The starting design is an antibody Fv modelled against small ribosomal subunit protein bS6 from Chloroflexota, with its heavy chain lying across the target's strands and its light chain beside a neighboring helical turn. The structures and binding effects described here all come from computation, and none is an experimental finding.

The target, possibly one domain of the full protein: MSKNRIYELTVLIHPQLEEDARKQLVEQITKMVSVGEGADEQIAVTHWGSRSMAYEIKNSREAYYVYFEGPMDGSKIREVERQFTYNDDILRYLFVRKED

The starting Fv: VH: QVQLQQSDAELVKPGASVKISCKASGYTYSIKTIHWVKQKPEQGLEWIGYIVIAYDITKYNEKFKGKATLTADKSSSTAYMQLNSLTSEDSAVYFCKMGILGYWGQGTTLTVSS VL: DIVMTQSQKFMSTSLGNRVSVTCKASQNVGRVLAWFQQKPGQSPKTLIYSTNYRASGVPDRFTGSGSGTDFTLTINNVQSEDLAEYFCQQQYSEPQTFGGGTKLEIK

The predicted pose of the binder on its target:
């Protein structure tokens, strides 16, 4: 059985993305990283809000920070990172695997 | 292994302020979210708020705004909670907790003695 | 604020029995629900996170279940060291509120 681990994921979203579209993106991200059916409901999602960045990314010096914590499918992370790289609404991301 | 080491118990007079520390160790990653929780004897637990050390992001339970101030020192991976204008109602054990998954500190007992 | 209710303040059982500690949320919290064990004079210890994931070092006899508003911590084959207070916490929305606790006594 694939070992599911607790991860932290921080995603910096372009601040010009409207609230409804941002909510949809957050739901999509949650499903992309979840272990299986219904597991997206097991990930804690915290909206840290808009904050300034030290330098410009994709023509923005601000980002909307969203933090995810919970069980995620480690086998999906490389593909998820690839998809984030091609998403113009995502300025930056960071996965952190928690120890046990 | 993640460990949270809190500062020692405090005995203080009403009206004083106190600053409780919580040092995180055993991490190789920069993002640390430290939650603070209050427990009075024989009572439940109350969430005070959190601080994200790397970004100095704070969130407070509305009940504790003005009572508690959360700060952090990124270089030492240490979070602080200052409690102001102490009264006997502030006598409690205060815990720090890493993230929502709950690595807990050992607790800091605060006694406010009239 | 989401109110978490543990209707059973006290429970008493015998060694080897199965007990269920219940927790009810005033609003849907998905499955973002944790259980903690606190022995007298100690800090809480995480037992279960995300409804049904056991924390490291927690025996298999502890299981969690539920979704939405109704959650259960089940302790199979109760041991003497399970004498403790058990708290649920919703981690779905801020403020992240705790249940009032359930004290388990063992005979």
């Amino acid at each position: 059985m694939s070992k599911n681990r607790i991860y932290e994921l921080t995603v910096l979203i372009h601040p010009q993305l409207e609230e409804d579209a941002r909510k949809q993106l957050v739901e999509q991200i949650t499903k992309m990283v979840s272990v299986g059916e219904g597991a997206d409901e097991q990930i804690a999602v915290t909206h840290w809000g808009s904050r300034s960045m030290a330098y410009e990314i994709k023509n923005s010096r601000e980002a909307y920070y969203v933090y995810f914590e919970g069980p995620m499918d480690g086998s999906k992370i490389r593909e998820v990172e690839r998809q984030f790289t091609y998403n113009d609404d995502i300025l930056r991301y960071l996965f952190v695997r928690k120890e046990d | 292994q993640v460990q949270l080491q809190q500062s020692d118990a405090e005995l203080v007079k009403p009206g004083a302020s106190v600053k409780i520390s919580c040092k995180a160790s055993g991490y190789t990653y920069s993002i640390k979210t430290i939650h603070w929780v209050k427990q009075k004897p024989e009572q439940g637990l109350e969430w005070i708020g959190y601080i994200v050390i790397a970004y100095d992001i704070t969130k407070y339970n509305e009940k504790f705004k003005g009572k508690a101030t959360l700060t952090a020192d990124k270089s030492s991976s240490t979070a602080y909670m200052q409690l102001n204008s102490l009264t006997s109602e502030d006598s409690a054990v205060y815990f720090c907790k890493m993230g929502i998954l709950g690595y807990w500190g050992q607790g800091t007992t605060l006694t406010v003695s009239s | 604020d989401i109110v978490m209710t543990q209707s059973q303040k006290f429970m008493s059982t015998s060694l080897g029995n199965r007990v269920s500690v219940t927790c009810k949320a005033s609003q849907n919290v998905g499955r973002v629900l944790a259980w903690f064990q606190q022995k007298p004079g100690q800090s809480p210890k995480t037992l279960i996170y995300s409804t049904n994931y056991r924390a490291s070092g927690v025996p298999d006899r502890f299981t969690g279940s539920g979704s939405g508003t109704d959650f259960t911590l089940t302790i199979n084959n109760v041991q003497s060291e399970d004498l403790a207070e058990y708290f649920c916490q919703q981690q779905y929305s801020e403020p992240q509120t705790f249940g009032g606790g359930t004290k388990l006594e063992i005979k």

Binder residues carry H: or L: and are numbered sequentially along each chain, while unprefixed residues belong to the target. CDR-H2 gathers around Trp48 and also reaches Thr46, Arg51 and Tyr65. CDR-H3 sits over Ile6, Ala44 and Glu69, and CDR-H1 touches Tyr67 and Val96. The light chain meets Glu41, Gln42 and Pro71, with help from its framework at Ile6. Each step is made on the best design so far, the incumbent, and judged against it.

The first step is L:S50I, in CDR-L2. The serine lies against Gln42 and Pro71 and hydrogen-bonds with Gln42 through both its backbone and its side chain. The change is computed to be strongly unfavorable, and the variant cannot be placed reliably on the target. Isoleucine has no hydroxyl to offer the Gln42 backbone, and its branched bulk probably crowds a spot where the main chains come close.

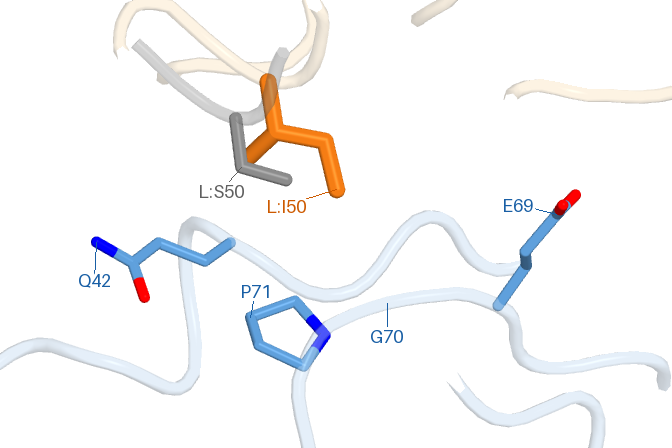
L:S50I beside Gln42 and Pro71, with the old side chain in gray, the new one in orange and target residues in blue. Dashes in these pictures mark polar contacts in a single prediction; some don't hold up in repeat predictions, and the text doesn't count them.

Next comes H:Y50D + L:S50Y, which replaces the CDR-H2 tyrosine resting on Thr46 and the same serine at Gln42. The pair is computed to be very unfavorable, again without a trustworthy binding mode. Aspartate trades a broad ring for a small charge, while tyrosine puts a ring where a serine fitted. Either could be responsible.

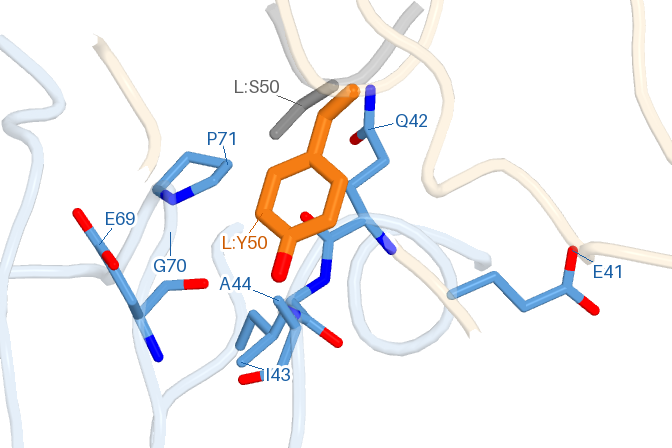
L:S50Y near Gln42, Glu69 and Pro71, with the variant laid onto the earlier design's pose.

H:I100Y moves to CDR-H3, where the isoleucine contacts Ala44 and Glu69 and its backbone hydrogen-bonds to Glu69. This is computed to be unfavorable by a wide margin. No dependable complex emerges, so I can only infer that tyrosine is too long for the space between the loop and the strands.

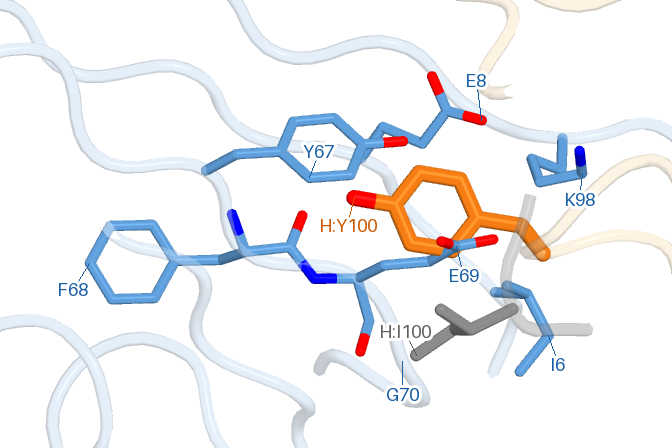
H:I100Y superposed on the earlier pose, among Ile6, Tyr67 and Glu69.

H:Y50R changes the tyrosine on Thr46 by itself. The result is computed to be severely unfavorable, and the model settles on no convincing arrangement. A flexible, charged side chain is presumably a poor substitute for a flat ring beside Thr46 and Trp48.

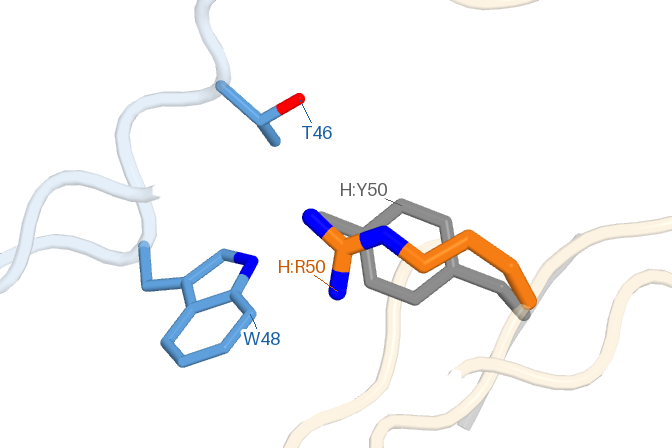
H:Y50R with Thr46 and Trp48, the variant overlaid on the earlier pose.

H:I100S returns to the isoleucine over Ala44 and Glu69, and is computed to be unfavorable. Serine keeps the backbone bond to Glu69 and adds one from its hydroxyl, but no longer reaches Ala44. The extra polar contact apparently does not pay for the lost nonpolar surface. The starting design is still the incumbent.

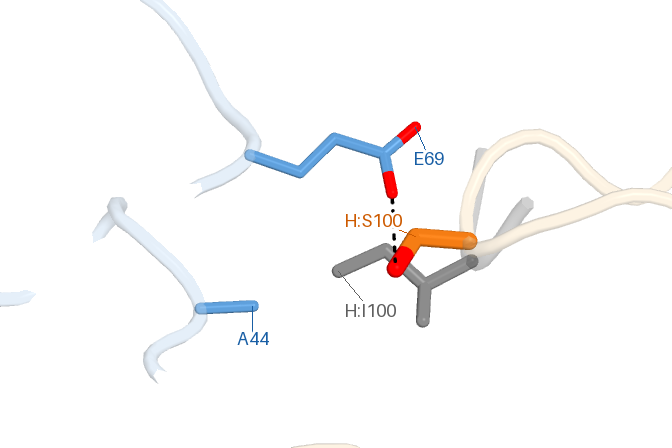
H:I100S next to Ala44 and Glu69.

In CDR-L1, L:G30R replaces a glycine that only grazes Glu41. This change is computed to be favorable and is carried forward. The arginine lies against Glu41, providing contact surface where there was almost none. Its positive charge may also suit the glutamate, although no salt bridge is seen.

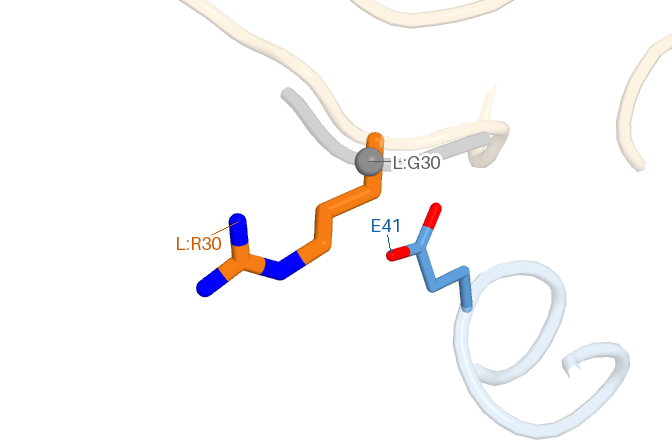
L:G30R alongside Glu41.

L:Y53R alters a CDR-L2 tyrosine that covers Gln42 and Pro71 in the incumbent. It is computed to be unfavorable. The arginine stays on Pro71 and finds Asn4, to which it hydrogen-bonds, but it gives up Gln42. A ring probably covers this patch better than a long, mobile chain does.

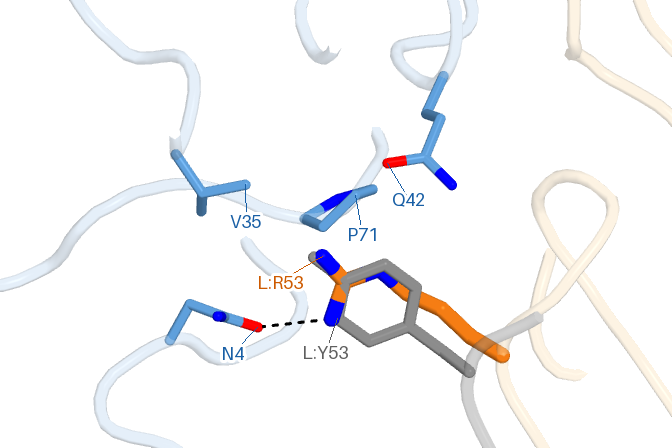
L:Y53R among Asn4, Gln42 and Pro71.

With H:I100H we are back at the CDR-H3 isoleucine, which now leans on Ile6 and Glu69 and retains its backbone bond. The effect is computed to be neutral, so isoleucine stays. Histidine contacts Ala44 and Glu69 and bonds to Glu69 through both backbone and ring. Elsewhere, H:Ile31 picks up Trp48 and H:Tyr50 regains Thr46. Taken with serine and tyrosine, this suggests that the position needs a medium-sized side chain and can tolerate some polarity.

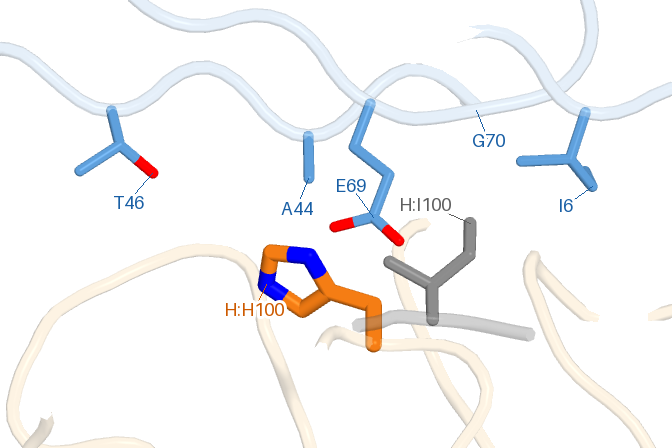
H:I100H with Ile6, Ala44 and Glu69.

H:L101F + L:Q91V changes both CDR3 loops. The leucine touches Ile6 and Lys98, and the glutamine just brushes Ala44. Together they are computed to be favorable, and both enter the incumbent. The phenylalanine spreads over Ile6, Ala44, Glu69 and Gly70, and its backbone hydrogen-bonds to Glu69, while the valine remains marginal to Ala44. H:Tyr50 also gains contact with Thr46 and Trp48, and H:Ile100 with Ala44. Better filling by the ring is a plausible explanation, but the valine could be helping to seat the loops, and neither change is tested alone.

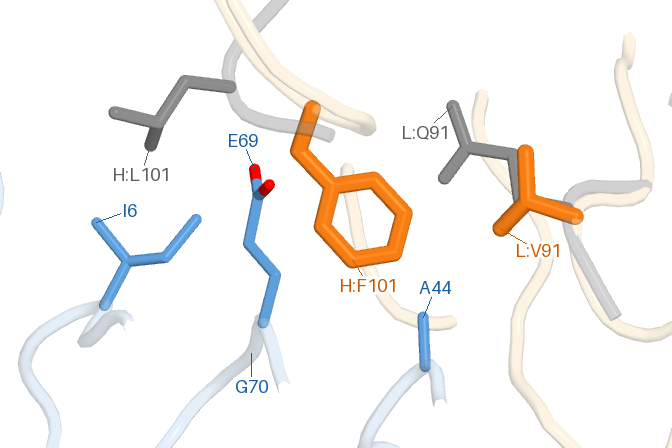
H:L101F + L:Q91V near Ile6, Ala44, Glu69 and Gly70, with the old binder laid onto the new pose.

L:A55S concerns a CDR-L2 alanine with no persistent target contact. It is computed to make essentially no difference and is not kept. The serine is equally out of reach, leaving its hydroxyl without a partner on the target.

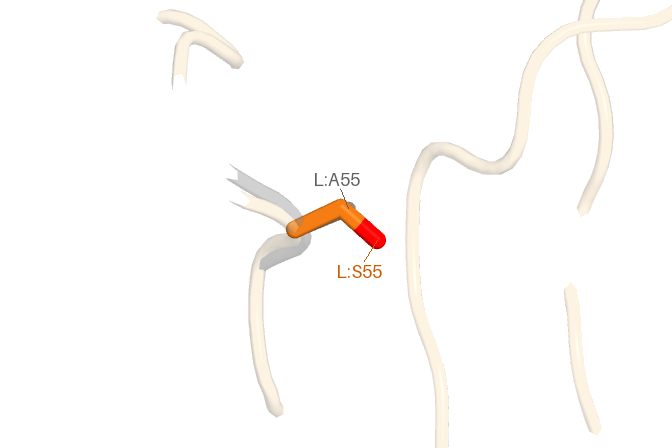
L:A55S, with no target residue near enough to be drawn.

H:I31P acts on CDR-H1, where the isoleucine by now rests on Thr10. The substitution is computed to be favorable, and this variant becomes the incumbent. The proline sits against Trp48 instead. Proline rings often pack well on aromatics, and the restricted backbone may steady the loop, so either effect could contribute.

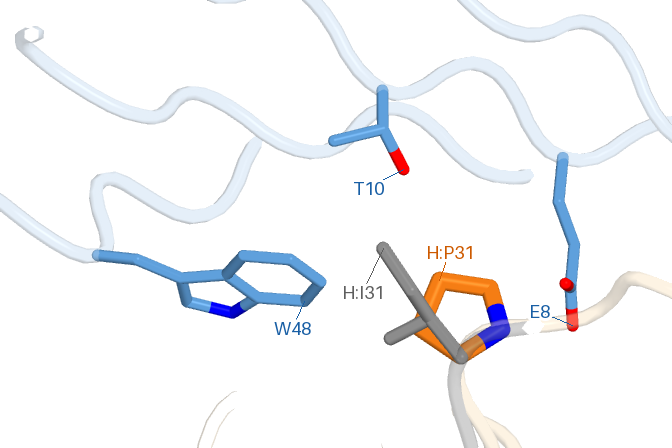
H:I31P with Glu8, Thr10 and Trp48.

H:Y103R + L:Y53F replaces a CDR-H3 tyrosine that skims Glu99 and the CDR-L2 tyrosine now spanning Asn4, Gln42 and Pro71. The combination is computed to be about neutral and is left behind. The arginine finds no lasting partner. The phenylalanine holds Gln42 and Pro71 but not Asn4, and H:Ile100 loses contact with Tyr67. Unless the changes offset each other, the ring at L:53 matters more than its hydroxyl.

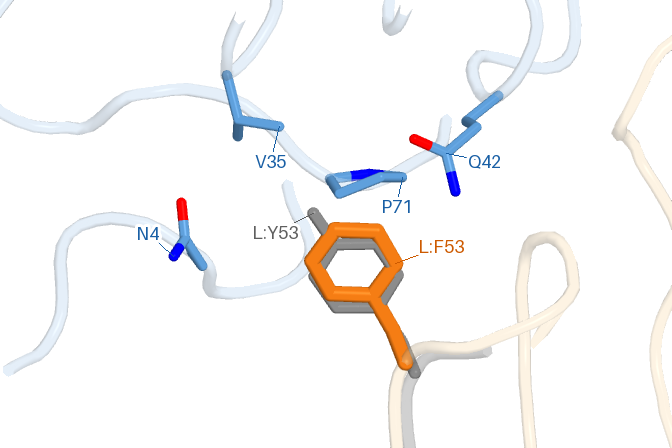
L:Y53F near Asn4, Gln42 and Pro71.

H:S30H + L:S50N exchanges two serines, one in CDR-H1 that hydrogen-bonds to Glu8 and the one in CDR-L2 bonded to Gln42. This step is computed to be highly unfavorable. Histidine preserves the Glu8 bond and adds contact with Val96. Asparagine keeps its own backbone bond and its contact with Pro71, but loses the side-chain bond to the Gln42 backbone and the packing on that residue. CDR-H3 loosens too: H:Ile100 leaves Ala44, and H:Phe101 loses Ile6 and its bond to Glu69. I suspect the asparagine, given the isoleucine result at that position, though the histidine cannot be excluded.

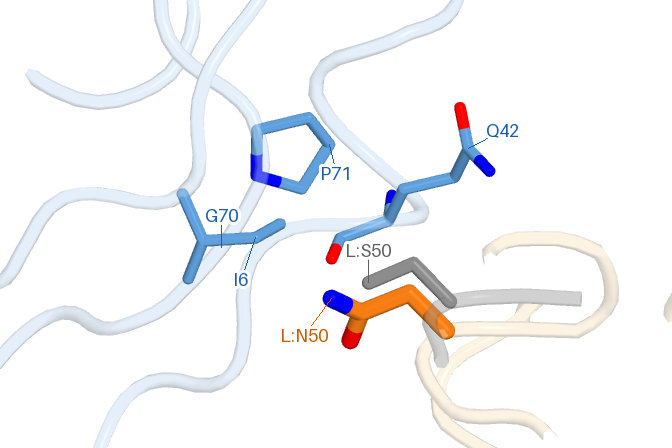
L:S50N among Ile6, Gln42, Gly70 and Pro71.

H:V52D + L:Y49G takes out a CDR-H2 valine on Trp48 and a framework tyrosine on Ile6 and Pro71. The outcome is computed to be markedly unfavorable. Aspartate still meets Trp48, while glycine makes no sustained contact. The heavy chain's contacts rearrange, with H:Thr33 touching and hydrogen-bonding to Tyr67 and H:Tyr50 bonding to Trp48. Meanwhile H:Ser30 loses Glu8, H:Pro31 loses Trp48 and H:Tyr50 loses Thr46. A charge against the indole and a gap over Ile6 could both be costly, and their shares cannot be separated.

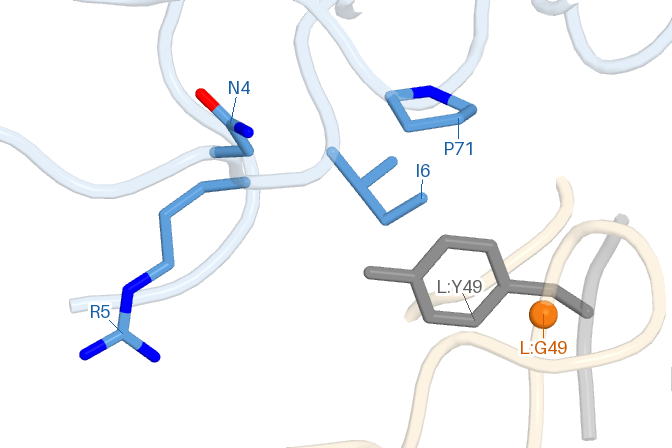
L:Y49G with Asn4, Ile6 and Pro71.

H:G102E adds a side chain to a CDR-H3 glycine that makes only glancing contact with Glu69 and Lys98. It is computed to be neutral, and glycine remains. The glutamate reaches Ile6 and Lys98 and forms a salt bridge with the lysine. These contacts do not explain the lack of gain, though the cost of removing water from the charges may cancel their benefit.

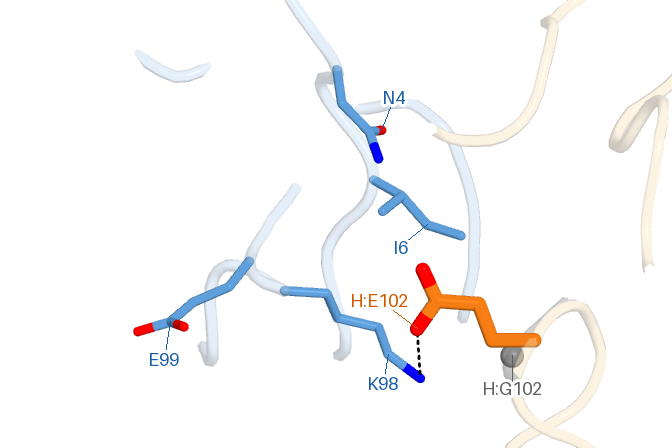
H:G102E beside Ile6 and Lys98.

H:Y55F removes the hydroxyl from a CDR-H2 tyrosine that lies on Trp48 and Tyr65 and bonds to Arg51 through its backbone. The change is computed to have little effect and is not adopted. Phenylalanine reproduces all these interactions, which suggests that the ring and main chain do the work.

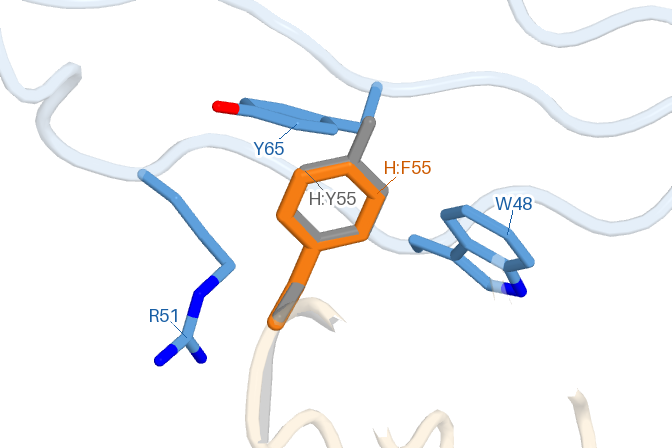
H:Y55F against Trp48, Arg51 and Tyr65.

Nearby, H:I57F enlarges the isoleucine that contacts Trp48 and Arg51. This too is computed to be neutral, so the incumbent stands. The ring keeps both partners and extends to Tyr65. The position seems to have room to spare, with isoleucine already supplying the useful packing.

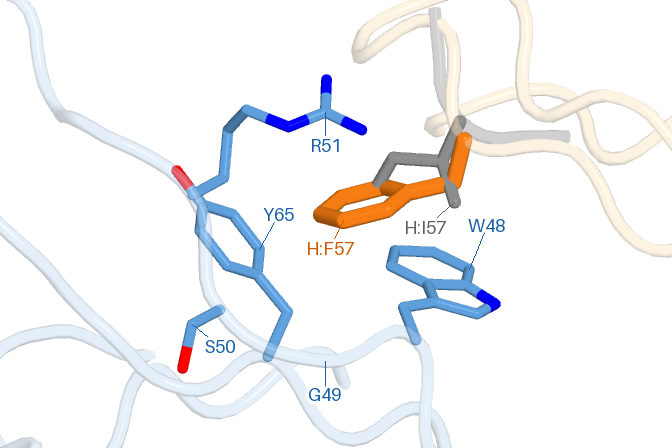
H:I57F near Trp48, Arg51 and Tyr65.

The best design overall therefore carries H:I31P + H:L101F + L:G30R + L:Q91V. It is computed to be far more favorable than the start, and its interface is predicted with confidence.

Its sequence: VH: QVQLQQSDAELVKPGASVKISCKASGYTYSPKTIHWVKQKPEQGLEWIGYIVIAYDITKYNEKFKGKATLTADKSSSTAYMQLNSLTSEDSAVYFCKMGIFGYWGQGTTLTVSS VL: DIVMTQSQKFMSTSLGNRVSVTCKASQNVRRVLAWFQQKPGQSPKTLIYSTNYRASGVPDRFTGSGSGTDFTLTINNVQSEDLAEYFCQQVYSEPQTFGGGTKLEIK

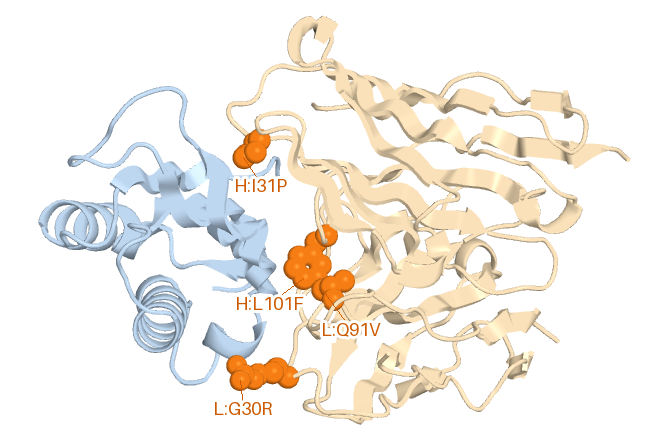
The final complex, with the target in pale blue, the binder in pale orange and the side chains that differ from the start as orange spheres.

On this target, the predictions favor nonpolar cover over the strands, held in register by hydrogen bonds that involve the backbone. Around Trp48, that means proline at H:31, tyrosine at H:50, a small hydrophobe at H:52, an aromatic ring at H:55 and isoleucine or phenylalanine at H:57. Over Ile6, Ala44 and Glu69, it means a medium side chain at H:100 and phenylalanine at H:101, the latter supported only in combination with L:Val91. Both CDR-H3 backbones bond to Glu69. On the light chain, the predictions favor arginine at L:30 against Glu41, serine at L:50 against Gln42, and rings at L:49 and L:53 around Pro71.

They argue against enlarging L:Ser50, putting serine or tyrosine at H:100, and replacing the ring at H:50 or L:53 with arginine. Charging H:52 while stripping L:49 also fares badly. An added hydrogen bond or salt bridge is not enough to improve predicted binding here, particularly when it comes at the expense of existing packing.